# Side-chain changes in a nanobody designed against a *Halobacillus dabanensis* regulator

The target was a post-transcriptional regulator from *Halobacillus dabanensis*.

Target sequence: MDRNTLAYYLEDLWSKGFKLSDEDVQFIYFGKNSTNATEWKTIIALRMTLKIQKSFDPSFFISVLEYVSSPHIKQKRQAYEAIESRLSIAETTNH

Starting nanobody, numbered sequentially along the chain: QVQLVESGGGLVQAGGSLRLSCAASRSDFRLYIMGWYRQAPGKQRELVADINYRGSANYADSVKGRFTIARDNAKNTAYLQMNSLKPEDTAVYYCNAAHVFNPDINLWGQGTQVTVSS

All structures and all effects on binding were computed predictions, not measurements.

## 1. D50E, Y53D and N58F

Together, the changes D50E, Y53D and N58F were predicted to diminish binding severely. In the binder's CDR2, Tyr53 had rested against target Ile52, Asn58 had hydrogen-bonded to the backbone of target Ala90, and Asp50 had only grazed the loop containing Ala90. The variant could not be placed reliably. Losing an aromatic contact or a hydrogen-bonding amide may have been responsible, and the starting design was kept.

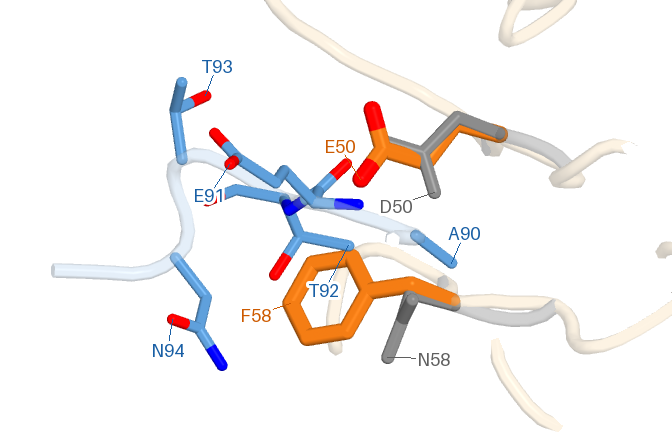
D50E and N58F overlaid on the earlier pose near target Ala90 to Asn94, with old side chains gray, new ones orange and target residues blue. These views use one predicted model apiece and draw its polar contacts as dashes; the description keeps to bonds found in a majority of the models.

## 2. D50Y, N58W and F101L

The combination of D50Y, N58W and F101L was predicted to be very harmful. Binder Phe101, in CDR3, had sat among the target's helical residues Ser63, Val64, Tyr67, Ile83, Arg86 and Leu87. Leucine may have filled this pocket poorly, while the new CDR2 rings may have crowded the target loop around Ala90. No dependable complex emerged to distinguish these explanations.

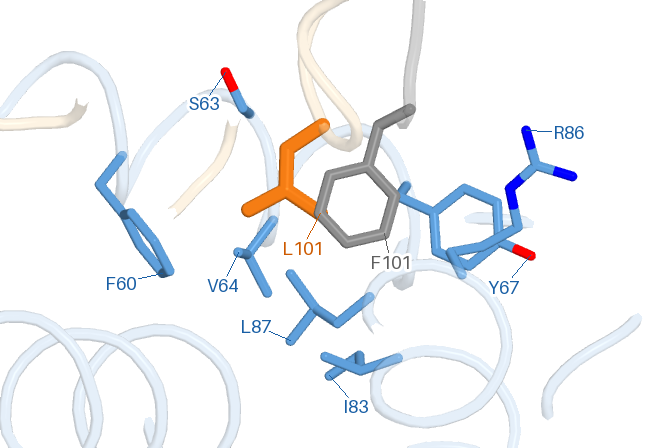
F101L overlaid on the earlier pose, among target Phe60, Val64, Tyr67, Ile83 and Leu87.

## 3. D28Y, N58Y and F101Y

Introducing tyrosines through D28Y, N58Y and F101Y was predicted to diminish binding sharply. Binder Asp28, in CDR1, had lain against target Ser59 and Phe60, while Asn58 had held the target's loop backbone and Phe101 had occupied its helical pocket. Each replacement added bulk at an existing contact, so crowding was plausible, although the variant's position remained uncertain.

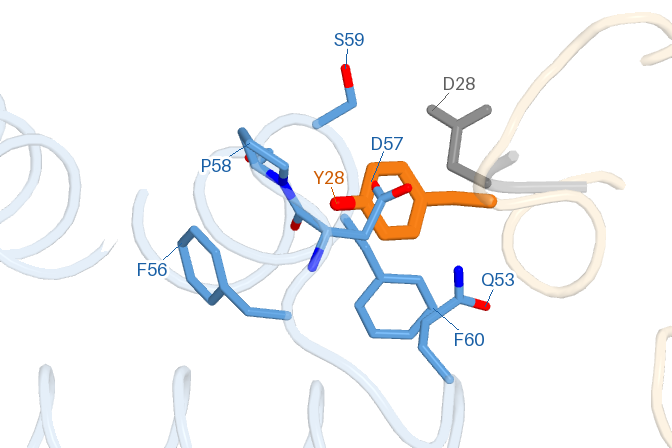
D28Y overlaid on the earlier pose, beside target Asp57, Ser59 and Phe60.

## 4. L31F, I33F and R54H

This trial combined L31F, I33F and R54H, which were predicted to be strongly harmful. In the binder's CDR1, Leu31 had touched target Phe60 and Ile33 had touched target Ile89. In CDR2, Arg54 had formed a salt bridge with target Glu84 and a hydrogen bond with Ser88. The variant had no convincing binding mode. The phenylalanines may have been too large, and the shorter, mostly neutral histidine was unlikely to preserve the salt bridge.

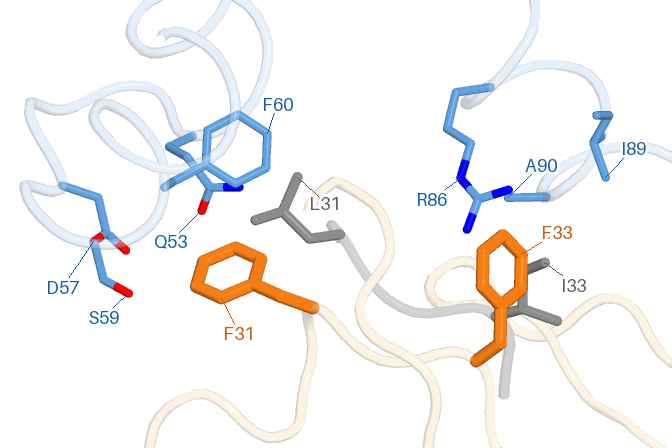
L31F and I33F with target residues including Phe60, Arg86 and Ile89.

## 5. L31F, I33L and F101L

Binding was predicted to diminish greatly with L31F, I33L and F101L. The original binder side chains had met target Phe60, Ile89 and the helical pocket, respectively, but their replacements could not be located with confidence. Since all remained hydrophobic, the result suggested that shape mattered at one or more of these sites.

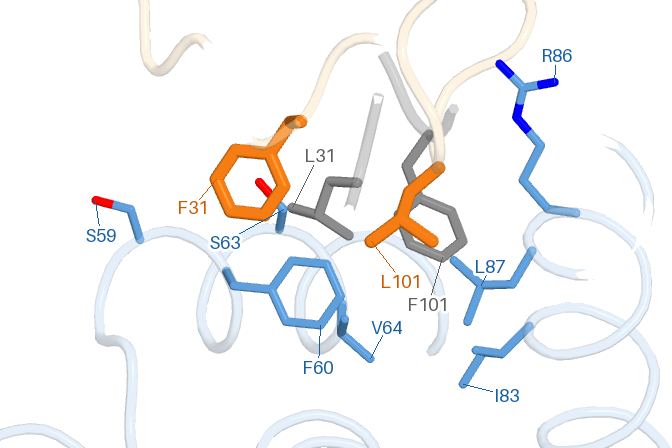
F101L and L31F near target Phe60, Ser63, Val64 and Leu87.

## 6. R30K, N58E and F101W

The changes R30K, N58E and F101W were predicted to do considerable harm. Binder Arg30, in CDR1, had leaned on target Ile52 and hydrogen-bonded to Gln53. Lysine kept its charge but not its hydrogen-bonding geometry, glutamate lacked the donor group of Asn58, and tryptophan may have overfilled the pocket around Phe101. Without a trustworthy complex these remained possibilities, and the starting sequence was still the best design so far.

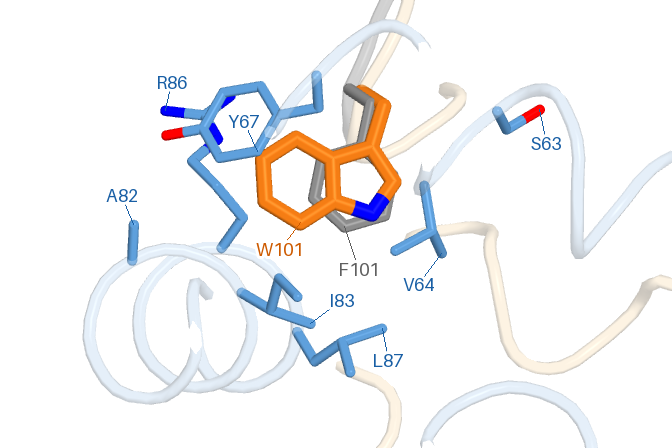
F101W overlaid on the earlier pose, among target Val64, Tyr67, Ile83 and Arg86.

## 7. L31A

On its own, L31A was predicted to boost binding. Like the leucine it replaced, binder Ala31 lay against target Phe60, but binder Phe101 now reached that ring as well. Shortening the CDR1 side chain probably let the aromatic residues approach each other, which apparently outweighed the loss of the hydrogen bond between binder Arg30 and target Gln53. A preference for a small residue here also fitted the earlier trials containing L31F. The variant became the best design so far, and Ala31 was carried forward.

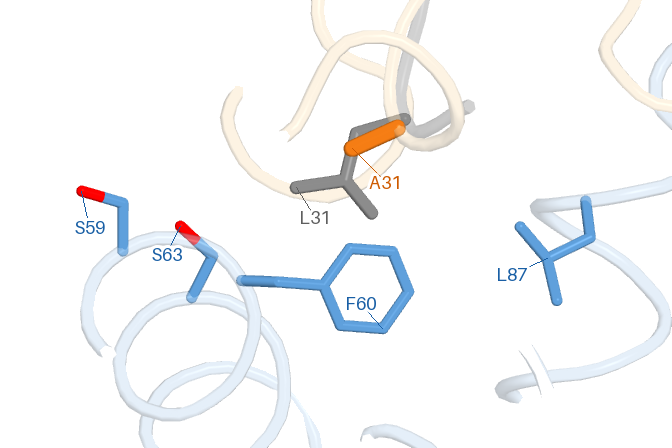
L31A beside target Ser59, Phe60, Ser63 and Leu87.

## 8. F101Y

Added to the Ala31 design, F101Y was predicted to be highly harmful. Binder Phe101 had been surrounded by target Phe60, Ser63, Val64, Tyr67, Ile83, Arg86 and Leu87, and one extra hydroxyl left the nanobody without a reliable placement. The largely nonpolar pocket may have offered that group neither room nor a suitable hydrogen-bonding partner. A close fit to phenylalanine would also agree with the results for combinations containing leucine or tryptophan here.

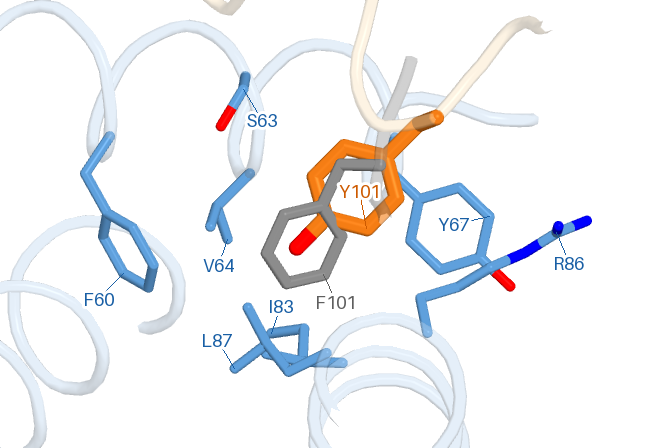
F101Y among target Phe60, Val64, Tyr67, Ile83 and Leu87.

## 9. D28N, N52L and V100P

Making D28N, N52L and V100P together was predicted to diminish binding drastically. Binder Asp28 had contacted target Ser59 and Phe60, Asn52 in CDR2 had hydrogen-bonded to the backbone of target Ser88 and Ile89, and Val100 in CDR3 had bonded through its own backbone to target Arg86. No clear arrangement was obtained for the variant. Leucine could not reproduce the amide's bonds, and proline may have distorted the backbone beside Phe101.

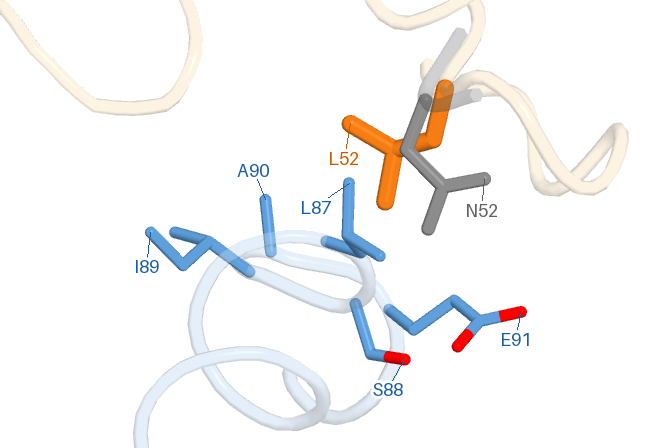
N52L alongside target Leu87 to Glu91.

## 10. R54L

The single change R54L was predicted to be very harmful. Binder Leu54 still rested on target Ser88, but the hydrogen bond to that serine and the salt bridge to target Glu84 were gone. Binder Ile33 also lost contact with target Thr92. This part of the target helix therefore appeared to need a polar partner, for which aliphatic packing was a poor substitute.

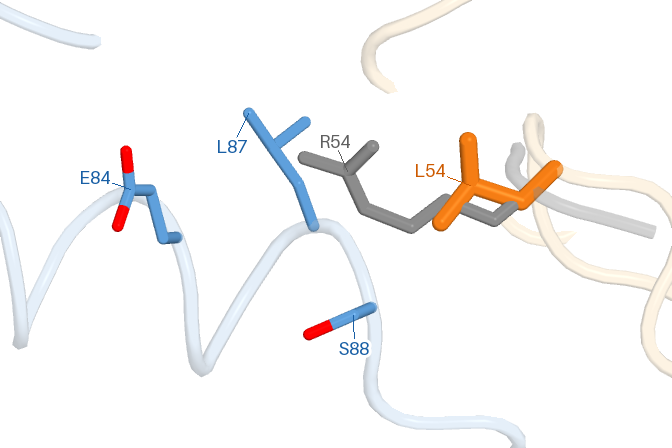
R54L facing target Glu84, Leu87 and Ser88.

## 11. I33F, S56N and N96D

With I33F, S56N and N96D, predicted binding diminished steeply. Binder Ile33 had fitted against target Ile89 and Thr92, whereas Ser56 in CDR2 had only brushed target Ala90, and Asn96 in CDR3 had skimmed Thr92 and Asn94. The new contacts could not be established. A rigid ring may have displaced the target loop, or the added acid may have been unwelcome near target Glu91.

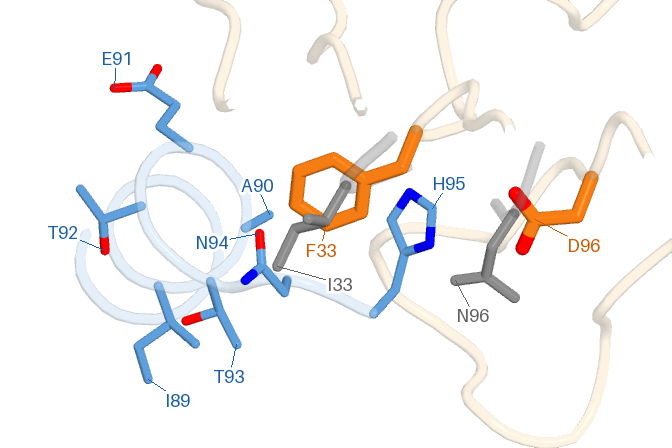
I33F and N96D along target Ile89 to His95.

## 12. R26A, I33L and Y53N

The set R26A, I33L and Y53N was predicted to be harmful, though less so than the other rejected changes. Binder Arg26, in CDR1, had made a glancing contact with target Ser59, and alanine made no lasting one. Binder Leu33 only grazed target Ile89 and Glu91, where isoleucine had packed against Ile89 and Thr92. Likewise, binder Asn53 scarcely reached target Ile52 and Leu87, on which tyrosine had rested. Looser packing at positions 33 and 53 was the likeliest explanation.

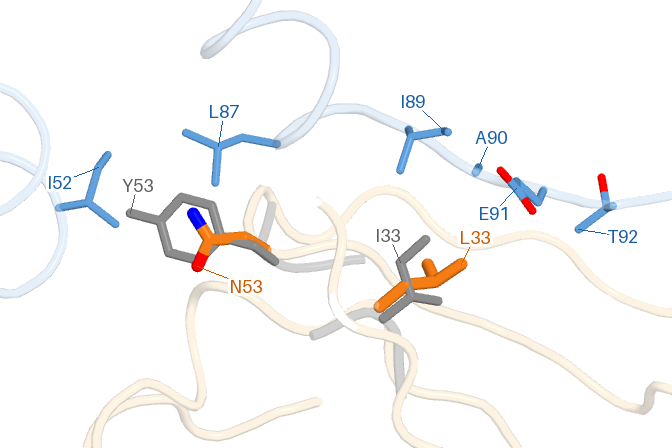
I33L and Y53N with target Ile52, Leu87, Ile89 and Thr92.

## 13. I33K, D50N and N52G

Severe harm to binding was predicted for I33K, D50N and N52G. All affected binder residues facing the target stretch from Ser88 to Thr92, where Ile33 had supplied nonpolar contact, Asn52 had held the backbone, and Asp50 had bonded to both the side chain and backbone of Thr92. The variant found no well-defined position, perhaps because a charge replaced a hydrophobic group while glycine removed a backbone anchor.

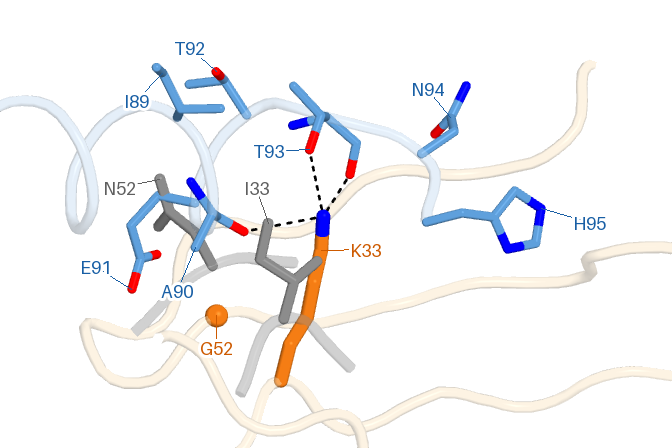
I33K and N52G beside target Ile89 to His95.

## 14. D28I

By itself, D28I was predicted to diminish binding greatly. Binder Asp28 had lain against target Ser59 and Phe60, close to the like charge of target Asp57. Isoleucine removed that possible repulsion, yet no credible complex resulted. The contacts did not explain this, although aspartate may have helped to maintain the shape of CDR1.

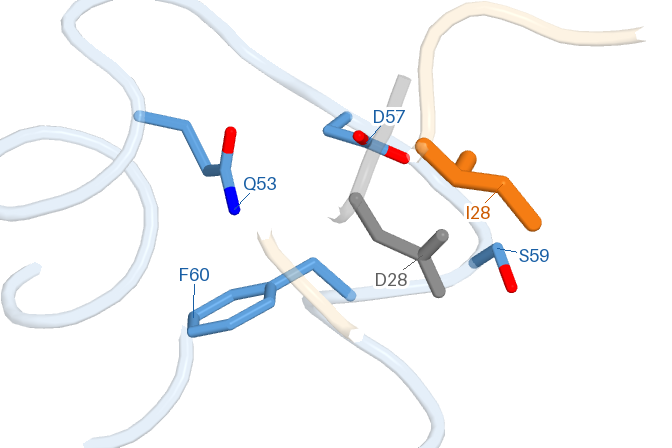
D28I near target Gln53, Asp57, Ser59 and Phe60.

## 15. Y53T, R54Q and F101A

Taken together, Y53T, R54Q and F101A were predicted to be strongly harmful. The binder lost the ring that had met target Ile52 and Leu87, the charge paired with target Glu84, and the ring that had filled the helical pocket. Its placement became unreliable, and any of these losses could have contributed. The variant carrying only L31A remained the best design so far.

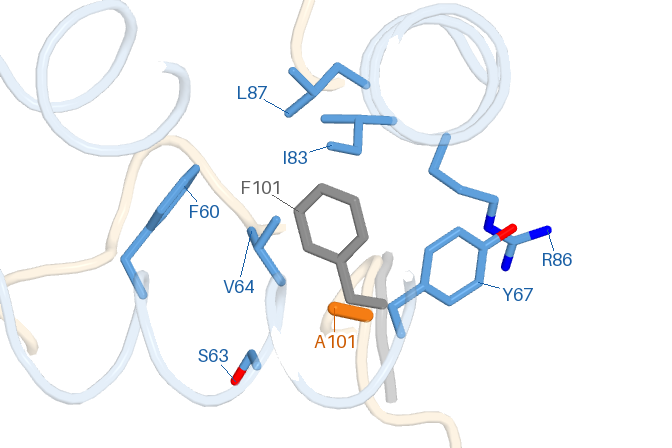
F101A overlaid on the earlier pose, among target Phe60, Val64, Tyr67 and Leu87.

## 16. R54Y, A98S and N106K

The combination of R54Y, A98S and N106K was predicted to be helpful, and all were kept. Binder Tyr54 replaced the salt bridge to target Glu84 with a hydrogen bond and laid its ring against Leu87 and Ser88. Unlike leucine, it thus offered packing while retaining a polar link to Glu84. In CDR3, Ser98 remained as peripheral as alanine had been, and Lys106 gave up the asparagine's hydrogen bond to target Asn94.

Contacts along the target loop also shifted. Binder Ile33 exchanged target Thr92 for Asn94, framework Tyr37 gained a hydrogen bond to target Glu91, and binder Asp50 came to rest against that glutamate. Binder Asn52 lost its hold on target Ile89. The gain could not be assigned to any single change.

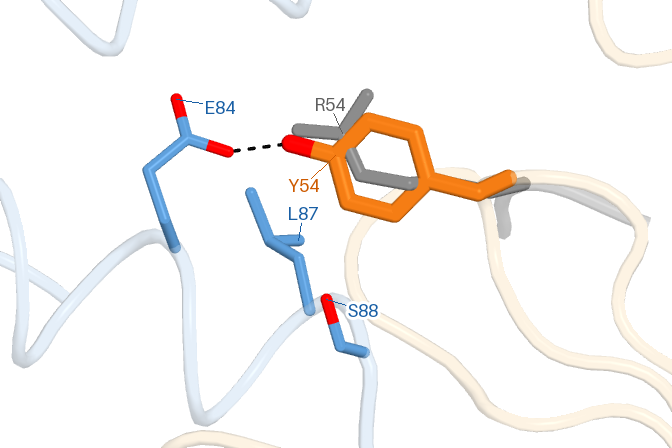
R54Y facing target Glu84, Leu87 and Ser88.

## The resulting design and the target's preferences

The best design overall carried L31A, R54Y, A98S and N106K. It was predicted to bind far better than the starting nanobody, and its interface was modelled with confidence.

Final sequence: QVQLVESGGGLVQAGGSLRLSCAASRSDFRAYIMGWYRQAPGKQRELVADINYYGSANYADSVKGRFTIARDNAKNTAYLQMNSLKPEDTAVYYCNASHVFNPDIKLWGQGTQVTVSS

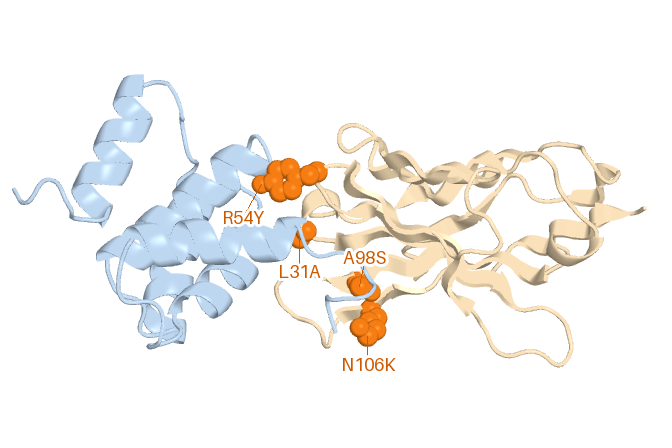
The whole final complex, with the target pale blue, the binder pale orange and side chains that differ from the start as orange spheres.

The predictions favored phenylalanine at binder position 101, seated in the helical pocket lined by target Phe60, Val64, Tyr67, Ile83 and Leu87. Beside it, binder His99 and the Val100 backbone hydrogen-bonded to target Ser63 and Arg86, respectively. In CDR1, a small residue was favored at 31, next to target Phe60, and aspartate was preferred at 28 despite the nearby negative charge. Binder Ser27 and Arg30 added polar contacts around target Ile52, Gln53 and Asp57.

Binder position 54 did best with a long side chain able to bond to target Glu84, either arginine or, in the best combination, tyrosine. The support for binder Ile33 against the target loop, Asn52 at the backbone of target Ser88, and Tyr53 on target Ile52 and Leu87 was less direct, because these were changed only in groups.

The clearest things to avoid were a hydroxyl on the ring at 101, leucine at 54 and isoleucine at 28, each predicted to be very harmful alone. More tentatively, the predictions also disfavored resizing Phe101, placing aromatic bulk at 31 or 33, and replacing the asparagines at 52 and 58.